The site on this bacterial lipid/polyisoprenoid-binding YceI-like protein posed a mixed chemical problem. Its loops and helices placed aromatic and aliphatic side chains beside charged ones, so a binder had to cover nonpolar surface without burying unpaired polar groups. The binder was a nanobody of 118 residues. All structures and outcomes described here were computed, and remain unverified by experiment.

Target sequence: MKTLQKLWIIPALAFALPLSAQPVEYTIDPMHTFVLWHINHFDFSNPSGKWYAEGTLSYDKDKIENSKVNIKINVADMVTGIKKLDEHLKGKEFFDVAQFPTATFVSDKVEAIDSKTAKVSGKLTVRGVSKPVILDVKLNKQGMSPVSNKETIGFSAHTEIKRSDFDMKAFLPGLGDNVKLDIEVEATKNK

Starting nanobody: QVQLVEYGGGSVQAGGYLRLSCVASGSISSFNIMGWYRQAPGKERELVASIASSGSTYYADSVKGRFTISRDNAKNTVYLQMNSLKPEDTAVYYCAAFKLGDDIIKYWGQGTQVTVSS

Backbone model:
């Protein structure tokens, strides 16, 4: 008995290019956008601290590779919950906020992984040092916020960096080199 | 008051090796971090290698794979084995030891010269 040959009907995919919307401009909501850092402390624990962040997002839902993000953090606004620790981290051995008051992230490339996830490559500048980093980003929701009544988009992101890459070498290796970043973003559509 | 004294500095040809020793005047088991720093002429002091009381280590990228830090608590000594030496490793090498308590207490050695000829 002979096998049946498959008839491949290749449909003509009419790429009905929609008259696509331009990228939509959003403003980062600094009250609901933060970076939570985690670091190992002498293998006893993994303490954390937080910054709130501001910036802009240009989001193209139809071609996310066209999307762009710019983030700015005032480093002095760090919160650990321990006042003496906050002051120490602002000093020359760590962030040196007197010389380097801001940290920034500027996106370079957005690569879609699936309908809800992407890798976002960009330049992270901390302590005056710029390094390429890749964020693993998930789209959580796009829609009207029940709290603000504004069109809102939300993301979660994660990355890991080495603080020594940013000349932040105090107390290595007891205070860890690897820093985990957990990022939550809300942005509201510009008028 | 703890004193740190470095030994083993000197001159060597490129591709050679040296072993530095840092001998403490007391027990090193009480230090949370010990390490080696270096300062070349006209440059800032930089961390080369460090070791935590747990045995965890850190190496600067410029020395990774060539230098090894170790400690011997019984001898109150920290070592830096420096292999495949390059002219850019030429510097004064300092031993450091840190106690991390209510206050941070830092001890430094006087330094030992390492010179690597091309």
């Amino acid at each position: 008995m002979k096998t049946l040959q498959k008839l491949w009907i290749i449909p003509a995919l009419a790429f009905a290019l929609p008259l696509s919307a331009q990228p939509v401009e959003y403003t980062i909501d600094p009250m609901h956008t933060f970076v939570l850092w985690h670091i190992n402390h002498f293998d006893f624990s993994n303490p954390s601290g937080k910054w709130y962040a501001e910036g802009t997002l240009s989001y193209d839902k139809d071609k996310i590779e066209n999307s762009k993000v710019n983030i700015k953090i005032n480093v002095a606004d760090m919160v650990t919950g321990i006042k003496k620790l906050d002051e120490h981290l602002k000093g020359k051995e760590f962030f040196d906020v007197a010389q380097f008051p801001t940290a920034t992230f500027v996106s370079d490339k957005v690569e879609a992984i699936d309908s809800k996830t992407a890798k976002v490559s960009g330049k992270l500048t901390v302590r005056g040092v710029s390094k390429p980093v890749i964020l693993d980003v998930k789209l959580n929701k796009q829609g009207m916020s029940p709290v603000s009544n504004k069109e809102t988009i939300g993301f979660s992101a994660h990355t890991e960096i080495k603080r020594s890459d940013f000349d932040m070498k105090a107390f290595l290796p007891g205070l860890g080199d690897n820093v985990k970043l957990d990022i939550e973003v809300e942005a509201t559509k510009n008028k | 008051q703890v004193q740190l004294v470095e030994y083993g500095g000197g001159s060597v040809q490129a591709g050679g090796y040296l072993r530095l020793s840092c001998v403490a005047s007391g027990s090193i088991s009480s230090f949370n971090i010990m390490g080696w720093y270096r300062q070349a002429p006209g440059k800032e002091r930089e961390l080369v290698a460090s070791i935590a009381s747990s045995g965890s280590t850190y190496y600067a990228d410029s020395v990774k794979g060539r230098f090894t830090i170790s400690r011997d608590n019984a001898k109150n000594t920290v070592y830096l084995q420096m292999n495949s030496l390059k002219p850019e490793d030429t510097a004064v090498y300092y031993c450091a030891a840190f106690k991390l308590g209510d206050d941070i207490i830092k001890y430094w050695g006087q330094g030992t010269q390492v010179t690597v000829s091309s």

Residues were numbered sequentially along each chain, not by an antibody scheme. In the starting design, which was the first working design, CDR1 and CDR3 lay against the target's Phe42 and Phe171, while CDR2 met its Leu172 and Pro173.

The variant with Ser56→Tyr and Thr57→Asn, both in CDR2, was predicted to bind much more weakly than the working design. Tyr56 kept the serine's contact with target Pro173 and added a hydrogen bond to target Asp43, while position 57 still only grazed the proline. The backbone of binder Asp102 also bonded to target Lys84. These added contacts did not explain the decline.

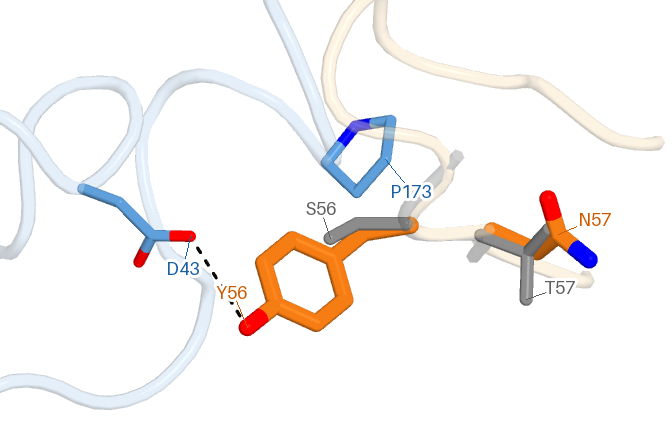
Ser56→Tyr and Thr57→Asn beside target Asp43 and Pro173, with old side chains in gray, new ones in orange and target residues in blue. The close-ups each come from a single predicted structure, whose polar contacts are dashed; only those that persist from model to model count as bonds in the text.

When Ala52→Met and Tyr58→Asn were made in CDR2, predicted binding worsened sharply. Ala52 had rested against target Pro173, and Tyr58 had covered target Ser164, Leu172 and Pro173. The variant could not be placed reliably. Crowding by methionine or loss of the broad aromatic ring could have been responsible.

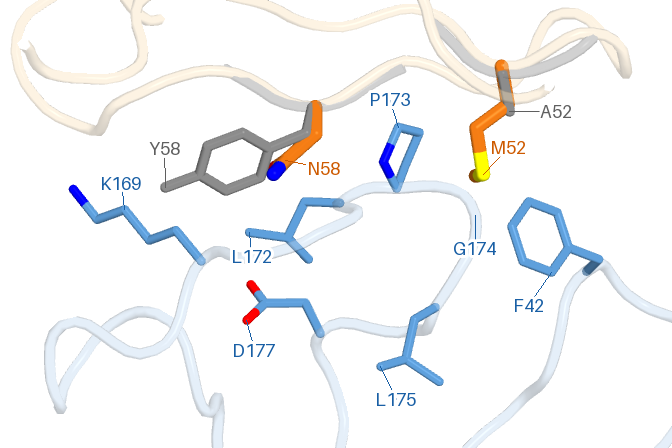
Ala52→Met and Tyr58→Asn, overlaid on the earlier design's pose, near target Leu172 and Pro173.

The binder was next altered by Ser50→Gly in CDR2 and Asp102→Ser in CDR3, and its modelled grip stayed about as it was. Glycine gave up the serine's hydrogen bond to the backbone of target Leu172, suggesting that this bond was dispensable. Ser102 brushed target Lys84, where the aspartate had made no lasting contact. Neither replacement was kept.

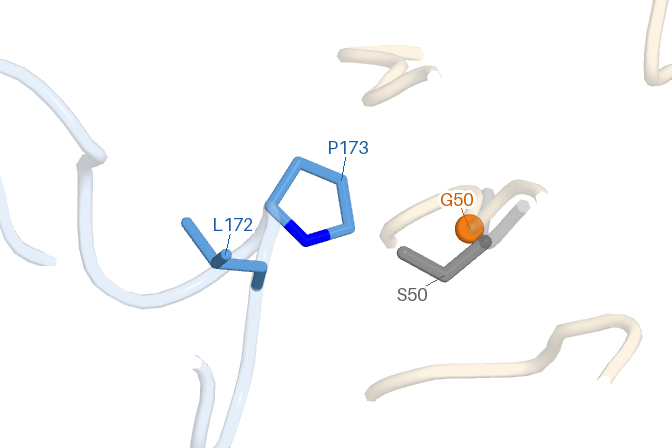
Ser50→Gly beside target Leu172 and Pro173.

Once Tyr58→Ile and Lys106→Asn were made, the binder was expected to hold the target far more loosely. No dependable arrangement of the complex emerged. Isoleucine, though nonpolar, lacked the flat face that tyrosine had offered target Leu172 and Pro173, and neutral asparagine could not reproduce the CDR3 lysine's salt bridge with target Glu93. Either loss may have mattered.

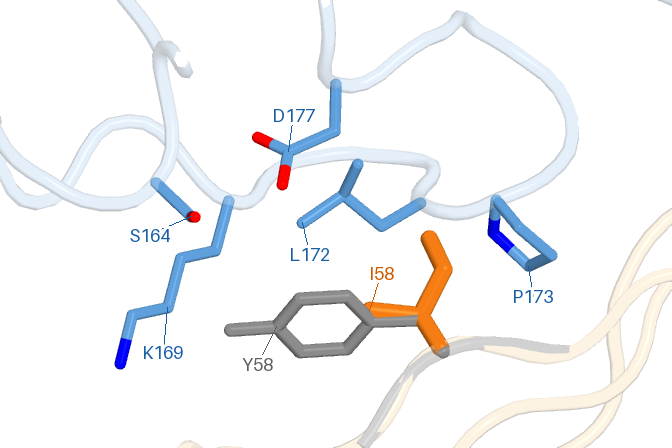
Tyr58→Ile, superimposed on the earlier pose, near target Ser164, Leu172 and Pro173.

According to the model, Ile51→Leu with Ser54→Asn in CDR2 probably enhanced recognition of the target. Ser54 had lacked a steady partner, whereas the longer asparagine, whose amide is a good donor for a carboxylate, hydrogen-bonded to target Asp43. Position 51 remained marginal to target Pro173. The new bond was the likelier cause, although it was not tested alone. This variant became the working design.

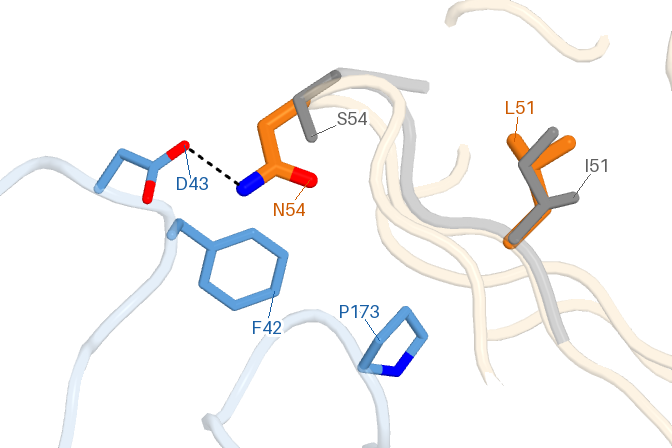
Ile51→Leu and Ser54→Asn with target Phe42, Asp43 and Pro173.

For the variant carrying Ile33→Ala and Ser56→Gln, computed affinity declined steeply. Ile33, in CDR1, had touched both Phe42 and Phe171 of the target, and Ser56 had adjoined its Pro173. The variant's position on the target was uncertain. Alanine may have left a gap against the rings, and glutamine may have been too bulky.

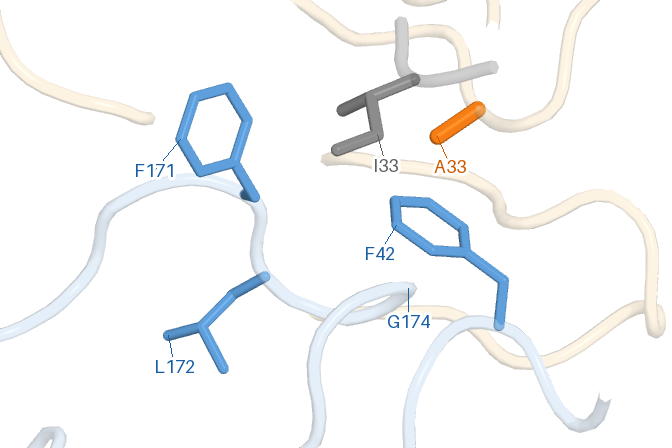
Ile33→Ala near target Phe42 and Phe171.

Ile33→Val with Ala52→Thr gave weaker predicted binding than the working design. Valine still reached both target phenylalanines, and threonine contacted target Phe42 as well as Pro173. Elsewhere, binder Asn54, Ser56 and Tyr58 lost their respective contacts with target Asp43, Pro173 and Ser164. Gains, including a salt bridge from binder Asp103 to target Lys84, apparently did not compensate. The branched threonine may have displaced CDR2.

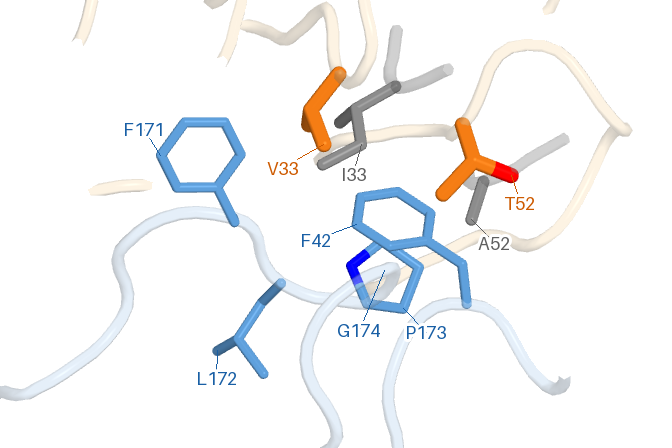
Ile33→Val and Ala52→Thr with target Phe42, Phe171 and Pro173.

With Ala52→Asn and Asn54→Gly, modelled binding worsened greatly. Asn52 extended beyond target Pro173 to Phe42 and Gly174, but this put an amide against largely nonpolar surface, probably at a cost in lost hydration. Gly54 meanwhile forfeited the hydrogen bond to target Asp43.

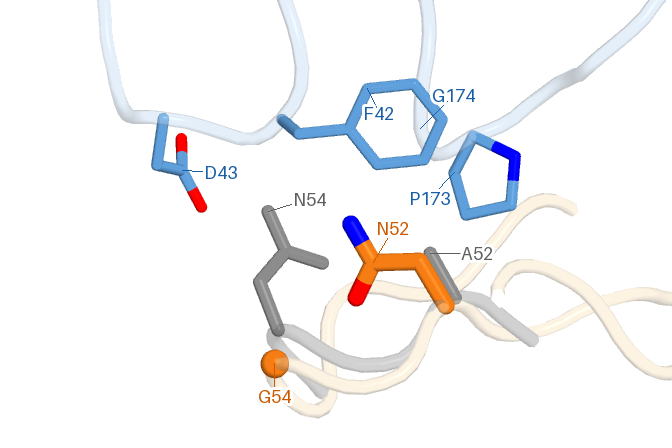
Ala52→Asn and Asn54→Gly with target Phe42, Asp43, Pro173 and Gly174.

Ile33→Ser and Leu51→Arg were introduced together, and the predicted grip loosened considerably. The small, polar serine left both target phenylalanines and only skimmed target Leu172. Arginine, like leucine, hardly met target Pro173. Binder Asp103 paired with target Lys84 and binder Ile104 reached target His88, but the nonpolar contact lost at position 33 plausibly counted for more.

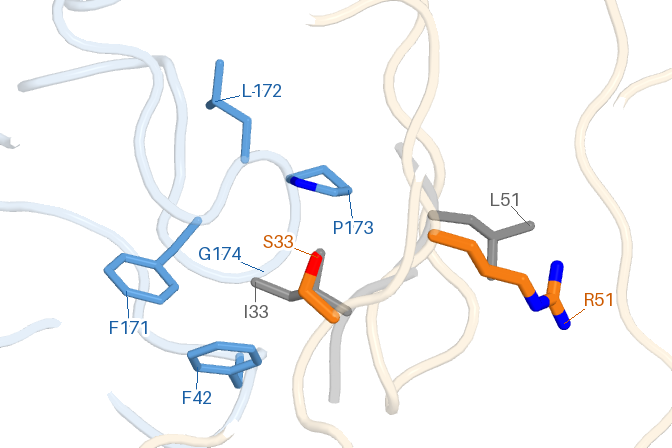
Ile33→Ser and Leu51→Arg with target Phe42, Phe171, Leu172 and Pro173.

After Ser50→Gln and Ile104→Thr, the binder was expected to grip much less tightly, and no trustworthy complex was obtained. Since glycine had been tolerated at position 50, glutamine's bulk beside target Leu172 was a likelier problem than loss of the serine's bond. Threonine also offered target Phe171 less nonpolar surface than the CDR3 isoleucine had.

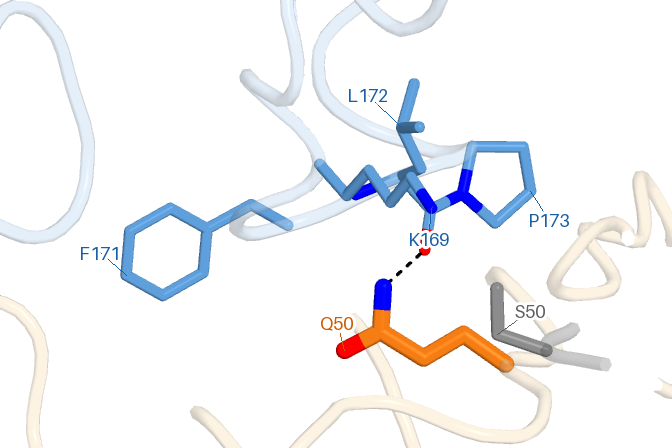
Ser50→Gln near target Phe171, Leu172 and Pro173.

In the model, Ile33→Thr with Tyr58→Asn probably impaired recognition severely. The binding geometry was left unresolved. Both replacements substituted smaller, more polar side chains for ones that had covered nonpolar surface: target Phe42 and Phe171 in the first case, target Leu172 and Pro173 in the second.

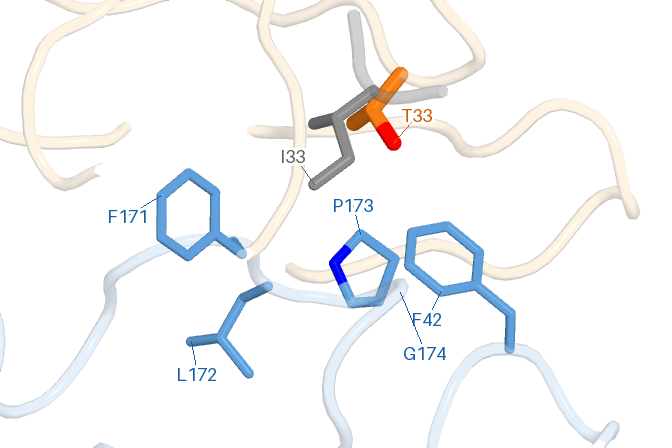
Ile33→Thr, laid onto the earlier pose, near target Phe42 and Phe171.

For the Asn54→Tyr and Phe98→Trp variant, predicted affinity fell markedly, and the nanobody had no well-defined placement. Tyrosine removed the amide that had bonded to target Asp43, and tryptophan enlarged a CDR3 ring already lying against target Phe171. Either larger ring may have failed to fit.

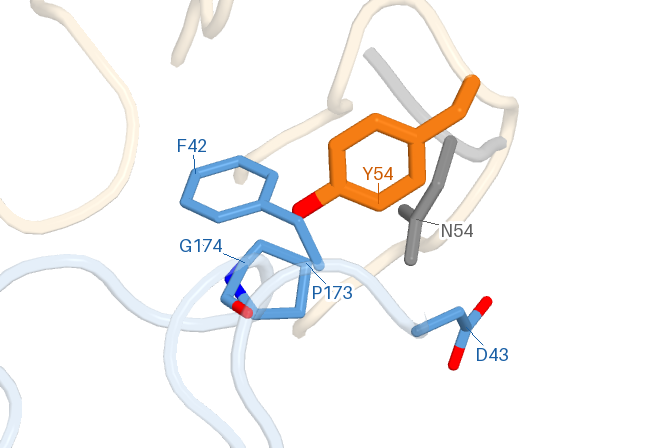
Asn54→Tyr, shown on the earlier pose, near target Phe42 and Asp43.

The combination of Ala52→Phe and Tyr58→Pro was computed to bind far more weakly than the working design. Its docking was again unreliable. Phenylalanine probably needed more room than alanine had occupied beside target Pro173, while proline removed the tyrosine ring and may have distorted the binder's backbone.

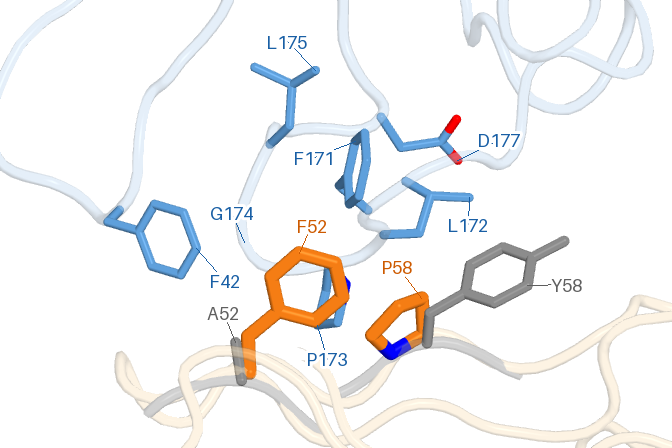
Ala52→Phe and Tyr58→Pro, placed on the earlier pose, near target Leu172 and Pro173.

When Leu51→Ile and Asn54→Gly were combined, predicted binding worsened. Position 51 stayed at the fringe of target Pro173, and glycine again lost the bond to target Asp43. This supported a role for Asn54, although the simultaneous reversion at position 51 could have contributed.

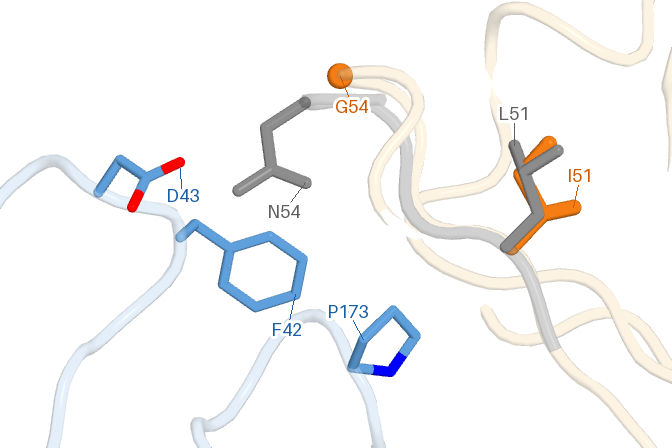
Leu51→Ile and Asn54→Gly with target Phe42, Asp43 and Pro173.

The binder was altered by Ser56→Gly and Leu100→Trp, and its modelled grip tightened. Leu100, in CDR3, had met only Phe42 and Phe171 of the target. Tryptophan retained these, spread to target His41, Leu85, Phe94 and Leu175, and hydrogen-bonded to His41. Gly56 largely relinquished target Pro173. Binder Asp103 formed a salt bridge with target Lys84 and binder Ile104 reached target His88, but both contacts had also appeared in poorer variants. The indole filling a mostly nonpolar recess was therefore the likeliest explanation, though its effect was not separated from the glycine's. Both replacements were kept.

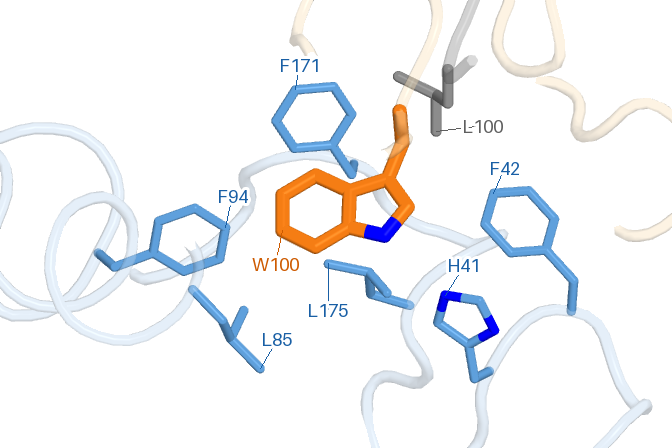
Leu100→Trp among target His41, Phe42, Leu85, Phe94, Phe171 and Leu175.

This variant was the best design overall. It carried Ile51→Leu, Ser54→Asn, Ser56→Gly and Leu100→Trp, had a confidently modelled interface, and was predicted to bind better than the starting nanobody.

Final sequence: QVQLVEYGGGSVQAGGYLRLSCVASGSISSFNIMGWYRQAPGKERELVASLASNGGTYYADSVKGRFTISRDNAKNTVYLQMNSLKPEDTAVYYCAAFKWGDDIIKYWGQGTQVTVSS

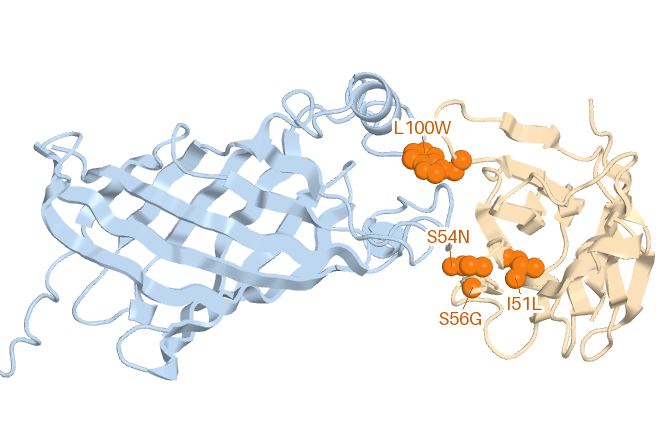
The whole final complex, with the target in pale blue, the binder in pale orange and side chains that differ from the start as orange spheres.

The predictions favored nonpolar coverage of the target's Phe42 and Phe171, supplied by binder Ile33, Phe98 and Ile104 and by a large aromatic, Trp100, that also bonded to target His41. Along the target's Leu172 and Pro173, they favored the ring of binder Tyr58 with small residues at binder positions 50, 52 and 56. At the polar margins, the preferred design offered Asn54 to target Asp43, Asp103 to target Lys84 and Lys106 to target Glu93, although neither salt bridge was shown to be necessary.

Because replacements came in pairs, these preferences remained inferences. The predictions argued against shrinking Ile33 or making it polar, removing the Tyr58 ring or the Asn54 amide, and enlarging positions 50, 52, 56 or 98. Added contacts alone were a poor guide: the size and polarity of each side chain appeared to need to match the surface it faced.